# Design review: a minibinder for PTS glucose transporter subunit IIA

The target is PTS glucose transporter subunit IIA from Lactobacillus sp. ESL0261.

Target sequence: MTFSTPAAGVVLPLEDVADSVFASKSMGEGFAVKPSEGSIYAPVSGKVTMLAETKHGIGITTNNGLEVLIHLGIDTVELKGNPFKLFIKKDDEVVTGQKIAFMDIKQVKDSGKDPTVIVVITNSKDKVKNVKYTLTNKSAADFDEIMSVQL

Starting binder: MKKEELRKIAVEYVDKINEVIEKGELSEEDFELIKRFLDKLAENKTEFDPFFKLFLKNKADRLGEIVLEKTGDEEKAEEVVDELEEKIDKIF

Co-folded model of the target and the binder:
Amino acid sequence: MTFSTPAAGVVLPLEDVADSVFASKSMGEGFAVKPSEGSIYAPVSGKVTMLAETKHGIGITTNNGLEVLIHLGIDTVELKGNPFKLFIKKDDEVVTGQKIAFMDIKQVKDSGKDPTVIVVITNSKDKVKNVKYTLTNKSAADFDEIMSVQL
Amino acid sequence: MKKEELRKIAVEYVDKINEVIEKGELSEEDFELIKRFLDKLAENKTEFDPFFKLFLKNKADRLGEIVLEKTGDEEKAEEVVDELEEKIDKIF
């Protein structure tokens, strides 16, 4: 199963994210992107099962049961949703590459926050046997494949 | 306590939960340890993203499933989940 980039930008290994809860993989296996543009796309197909009240996070559950969190920035809950617009609602079906949100990168940075987009499989300990990275520490364009996982 | 220090404590707690989930058994010793870590996080609750709250609640549900599988006691499994969720709510 493959994961596409949620945003155009520089792909980082999760370990390089400036938040040790994410970086330690405590919330699961995944990757991050330092975005160059504010358009946010679904990294996988599935159902939208969770949306943060403050719009900084989107949960997608895949047909094979992976629970995927797309987290927009670091400590961005403190911004009260101001930089974010969601184009989806709970229970929507989405496909890989579908635009699901917008993040105003300038507003995030002007507020003193890191706009890095984080993708984690929160049930990876239970569901994922192996992870392979296609891109690491390189620029990704829209729809580039970043990671594949074996169930 | 500093923000990064709290994050490291949260990492240790999640590592313990994942260890329990992987082995499929929740001992009383591990349950008390998990509760103490949640209490410690609650004392400093201003530093955590609410997605961590949802993540912790999902992990509490998994611990309840383990208790149900091991004991067959639905009431005990519900008590484990309810107690952990109450503590998780105090963090946020």

Every structure and every verdict on binding here comes from prediction, not measurement.

## E4L and N18T

The first mutant combines E4L and N18T in helix 1 and is strongly disfavored by the calculation relative to the starting design. Originally, binder Glu4 hydrogen-bonds to target Ser20, and binder Asn18 rests against target Lys125. The mutant cannot be placed reliably on the target. Leucine's inability to form that hydrogen bond is a possible cause, but the two changes are not separated.

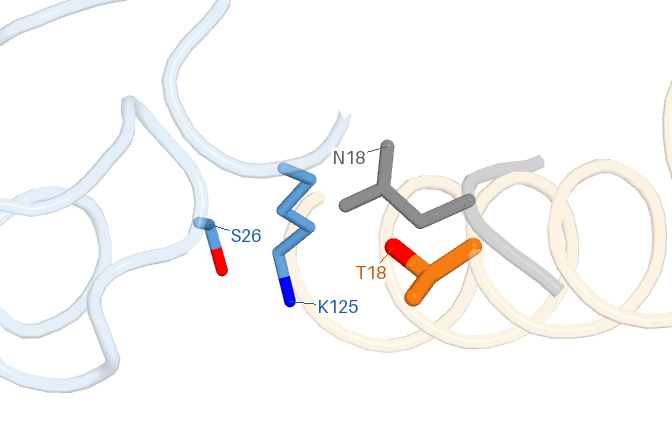
N18T near target Ser26 and Lys125, with the old side chain gray, the new one orange and target residues blue. Here and below, any dashes link polar atoms that lie close in one sampled model; the text goes by what most predictions agree on, which may be fewer bonds.

## V11K

V11K, also in helix 1, is disfavored. Binder Val11 sits against target Val21 and Ser24, while the lysine mutant yields no dependable complex. A long, charged side chain probably suits this partly nonpolar spot less well than compact valine.

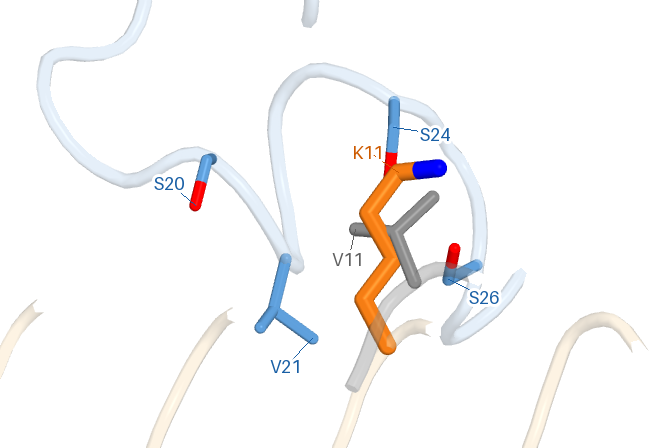
V11K beside target Ser20, Val21, Ser24 and Ser26.

## V14S

The calculation favors V14S, which becomes the running best. In helix 1, binder Val14 leans on target Ser26, which the smaller serine only grazes. Elsewhere, binder Glu4 gains a hydrogen bond to the backbone of target Ser20, and binder Phe55 trades contact with target Thr122 for target Val21. Removing bulk may let the binder settle differently.

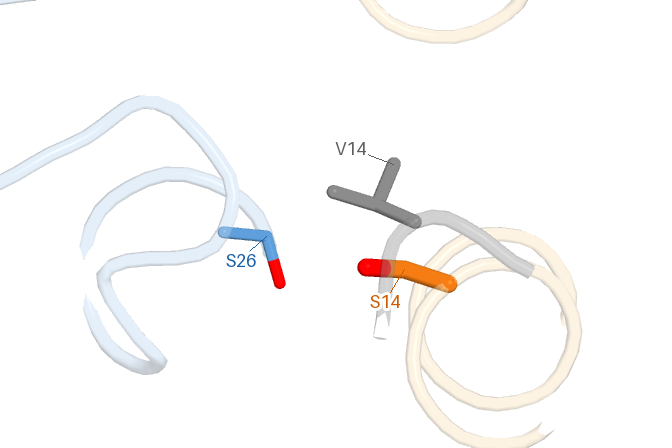
V14S next to target Ser26.

## F51Y

F51Y, in helix 3, is disfavored against the new running best. Binder Phe51 nestles among target Met50, Ala52, His56, Gly57, Leu69 and His71. Tyrosine keeps these neighbors and adds a hydrogen bond to the backbone of target Gly57, so the contacts alone do not explain the result. Burying a hydroxyl in this largely nonpolar pocket may cost more than the bond returns.

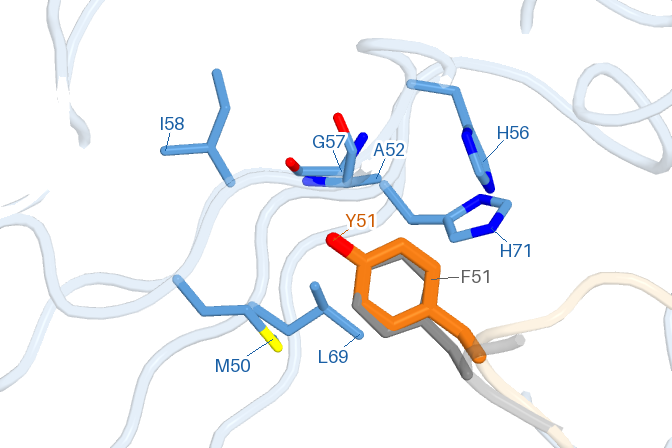
F51Y among target Met50, Ala52, His56, Gly57, Leu69 and His71.

## E4I and A10S

Together, E4I and A10S in helix 1 are heavily disfavored. In the running best, binder Glu4 hydrogen-bonds to both the side chain and backbone of target Ser20, while binder Ala10 just brushes target Val21. No trustworthy complex emerges for the mutant. Losing the Glu4 bonds is a plausible reason, though A10S may contribute.

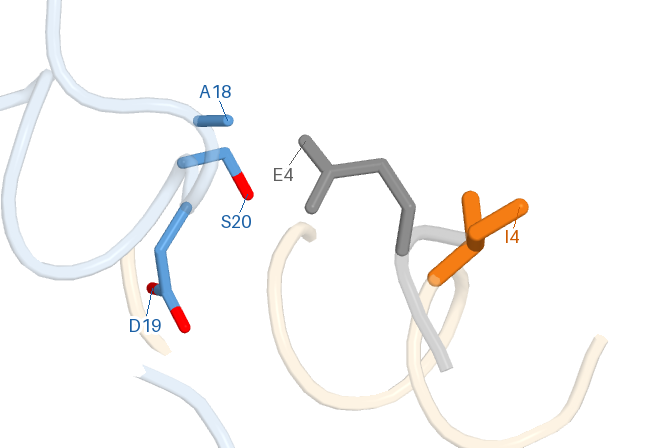
E4I near target Ala18, Asp19 and Ser20.

## E4D and E47Q

The mutant carrying E4D and E47Q is disfavored by the calculation. Binder Asp4 keeps the charge of glutamate but appears too short to reach target Ser20, and it has no lasting partner. In a binder loop, Glu47 lies against target Glu78 and forms a salt bridge with target Lys80; neutral glutamine only skims target Val77 and Glu78. Either loss could matter.

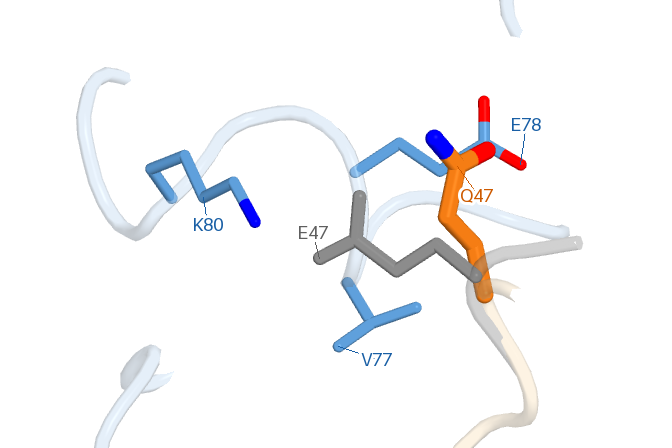
E47Q with target Val77, Glu78 and Lys80.

## F48P and F55V

Pairing F48P with F55V is disfavored by a wide margin. In the binder loop, proline loses Phe48's faint contact with target Val77. In helix 3, binder Phe55 covers target Val21, Ser26 and Met27, whereas valine meets target Met27 and Thr122.

Other contacts shift too. Binder Lys3 gains a salt bridge with target Asp75, but binder Glu4, Val11 and Asp49 lose contacts with the target's Ser20 backbone, Val21 and Val77, respectively. A missing aromatic ring, a stiffened loop or both may disturb the fit.

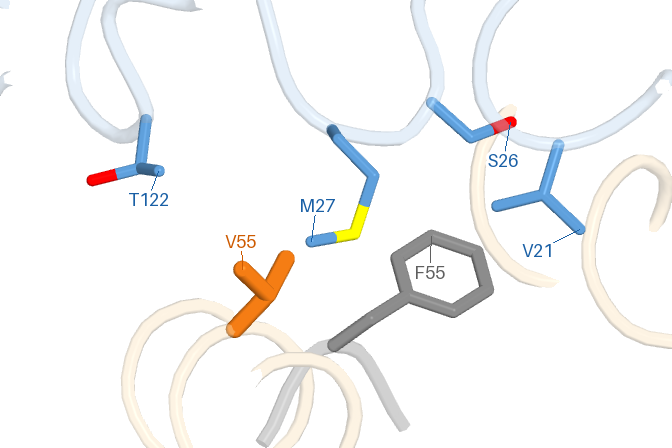
F55V with target Val21, Ser26, Met27 and Thr122.

## R7H

The calculation strongly disfavors R7H. From helix 1, binder Arg7 lies along target Asp19 and Val21 and forms salt bridges with target Asp19 and Asp75. The mutant's placement is uncertain, but histidine, shorter and mostly uncharged, is unlikely to link those acids.

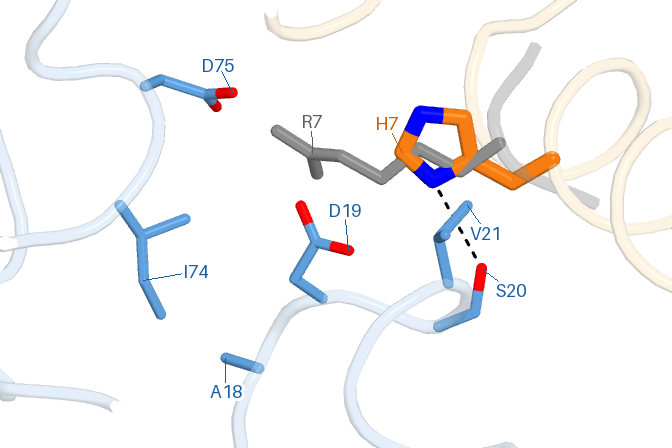
R7H near target Asp19, Val21, Ile74 and Asp75.

## N18R and F55Y

N18R with F55Y is also strongly disfavored. Binder Asn18 lightly contacts target Lys125, and binder Phe55 spans target Val21, Ser26 and Met27. With no reliable model of the mutant complex, explanations are tentative: arginine may repel the lysine, and tyrosine's hydroxyl may fit poorly against a mostly nonpolar patch.

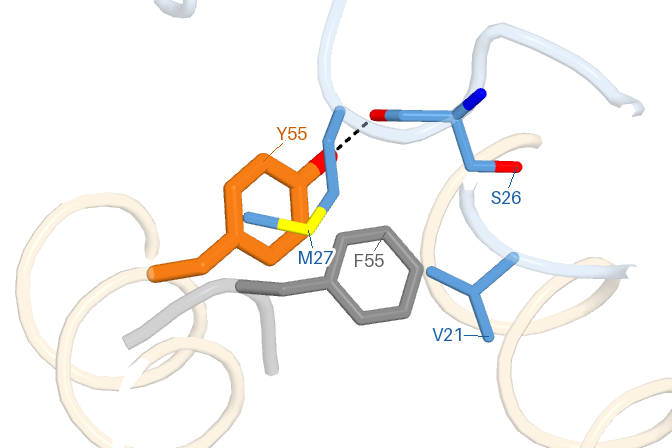
F55Y beside target Val21, Ser26 and Met27.

## E47N

E47N is neither favored nor disfavored, and the running best stands. Asparagine in the binder loop gives up the salt bridge to target Lys80 and makes only glancing contact with target Val77 and Glu78. That bridge therefore looks dispensable, which points toward E4D as the likelier liability in the earlier pairing with E47Q.

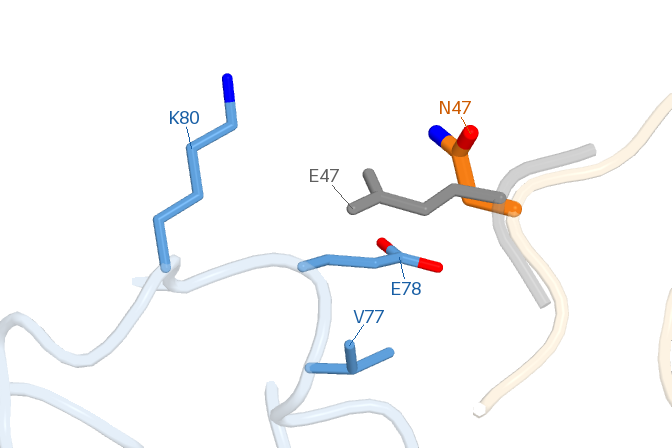
E47N with target Val77, Glu78 and Lys80.

## K8S

The helix 1 change K8S is disfavored. Lysine and serine both make only marginal contact with target Ser20, so nothing local explains the result. Farther away, binder Leu54 gains contact with target Met50, while binder Phe51 loses target His71 and binder Phe55 loses target Val21. Looser seating of these rings may be responsible.

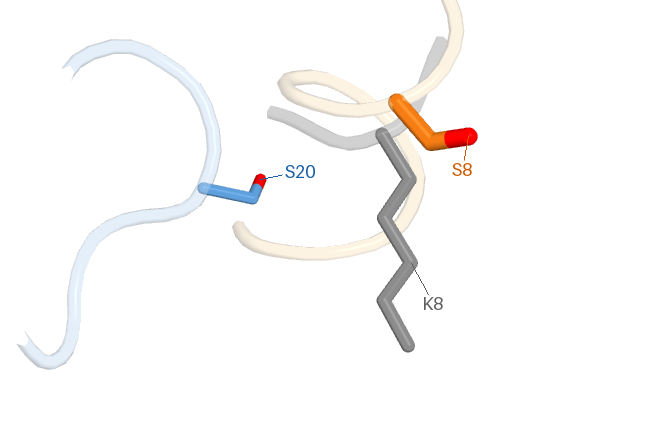
K8S near target Ser20.

## P50F and F55L

The calculation heavily disfavors the helix 3 pair P50F and F55L. Binder Pro50 fits against target His56 and Val77, and binder Phe55 against target Val21, Ser26 and Met27; the mutant finds no convincing arrangement. Crowding at position 50 or poorer coverage at position 55 could each account for this.

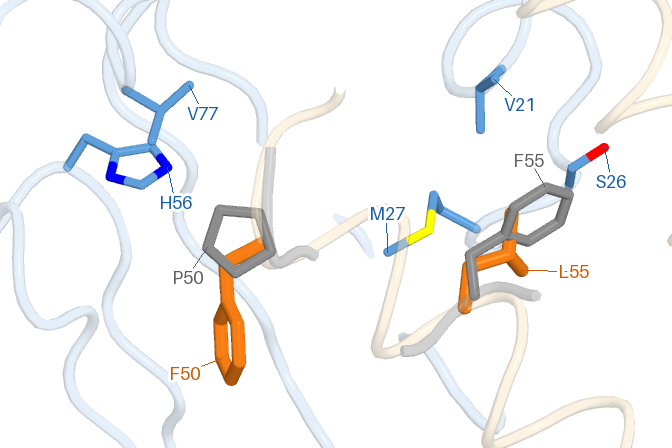
P50F and F55L with target Val21, Ser26, Met27, His56 and Val77.

## E4K

On its own, E4K is strongly disfavored. Binder Glu4 can accept hydrogen bonds from target Ser20, whereas a lysine side chain can only donate them and reverses the charge. The mutant's contacts cannot be read with confidence, but this single change shows that position 4 matters to the prediction.

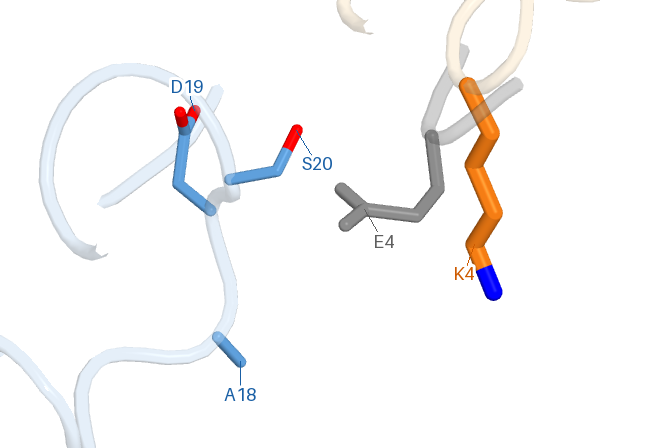
E4K near target Ala18, Asp19 and Ser20.

## K59E

K59E is favored by the calculation and joins V14S in the running best. In helix 3, binder Lys59 holds a positive charge close to target Lys125. Glutamate turns that likely repulsion into a salt bridge, which probably explains the gain. Binder Leu54 also picks up target Met50. The mutant comes out ahead even though binder Arg62 loses its salt bridge with target Asp126 and now sits near target Lys125.

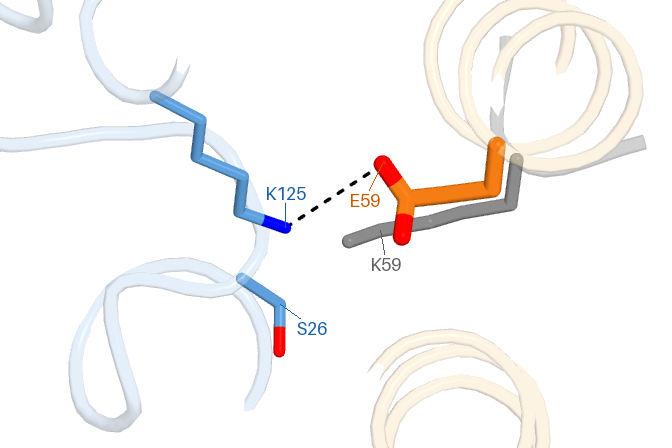
K59E with target Ser26 and Lys125.

## V80I

The calculation is essentially indifferent to V80I, so the running best is unchanged. Binder position 80 lies in helix 4, where neither valine nor the slightly larger isoleucine makes sustained contact with the target.

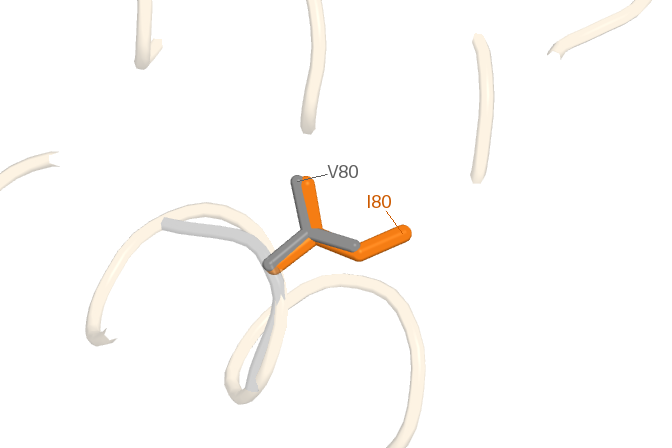
V80I, with no target residue close enough to be drawn.

## R7L

R7L is disfavored by a large margin. Leucine retains binder Arg7's contact with target Val21 but forfeits the salt bridges to target Asp19 and Asp75. Binder Glu4 also loses its hydrogen bonds to target Ser20. Taken with R7H, this suggests that arginine's charge and reach hold this end of helix 1 in place.

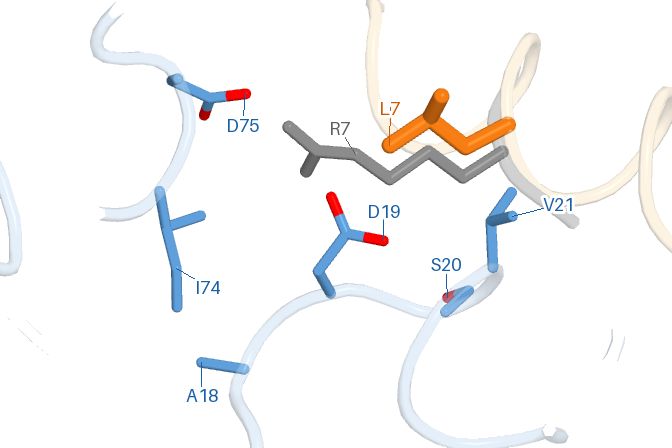
R7L near target Asp19, Ser20, Val21 and Asp75.

## N18D and V80I

The calculation favors N18D combined with V80I, and both are carried forward. Where binder Asn18 only brushes target Lys125, aspartate forms a salt bridge with it. Binder Ile80 still has no steady partner on the target. Because V80I alone makes little difference in the same background, the gain most likely comes from N18D.

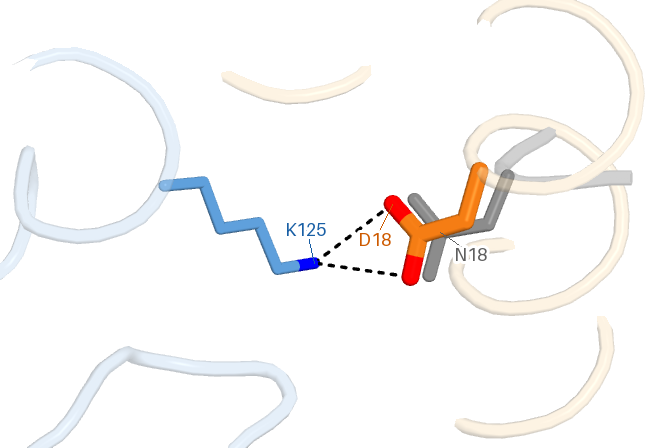
N18D beside target Lys125.

## V14S, N18D, K59E and V80I together

The best design overall carries these four changes. It is strongly favored over the starting design, and its interface is predicted with confidence.

Final binder: MKKEELRKIAVEYSDKIDEVIEKGELSEEDFELIKRFLDKLAENKTEFDPFFKLFLKNEADRLGEIVLEKTGDEEKAEEIVDELEEKIDKIF

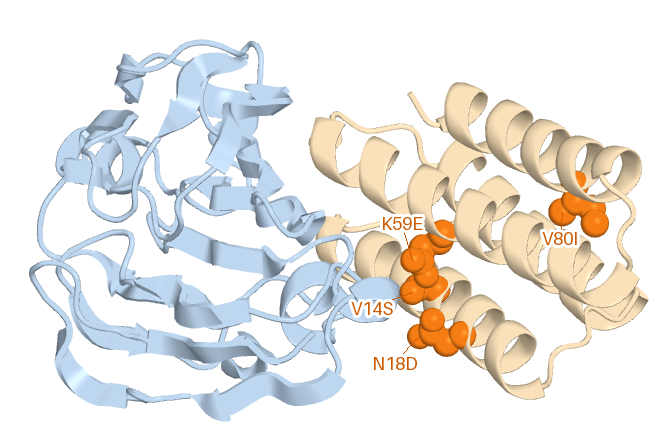
The final complex, with the target pale blue, the binder pale orange and side chains that differ from the start as orange spheres.

## What the predictions favor against this target

On helix 1, the predictions favor long, charged side chains at binder positions 4 and 7: glutamate to hydrogen-bond with target Ser20, and arginine to bridge target Asp19 and Asp75. Against target Val21 and Ser24, binder Val11 is preferred to lysine. At binder position 14, serine is preferred to valine, and it hydrogen-bonds to target Lys125 in the final model.

On helix 3, they favor binder Phe51, without an added hydroxyl, in the pocket around target Met50, Leu69 and His71. Binder Phe55 is worth keeping over target Val21 and Met27, although each disfavored replacement comes with a second change. The same caveat applies to binder Pro50. Binder Asp49 hydrogen-bonds to target His56 and His71, and binder Lys3 pairs with target Asp75 and Glu78, but neither position is tested.

Around target Lys125, the predictions favor acids at binder positions 18 and 59, while binder positions 47 and 80 appear more tolerant. They argue against positive charge at binder position 59, against replacing binder Glu4 or Arg7, and against assuming that a residue with little direct contact, such as binder Lys8, is free to change.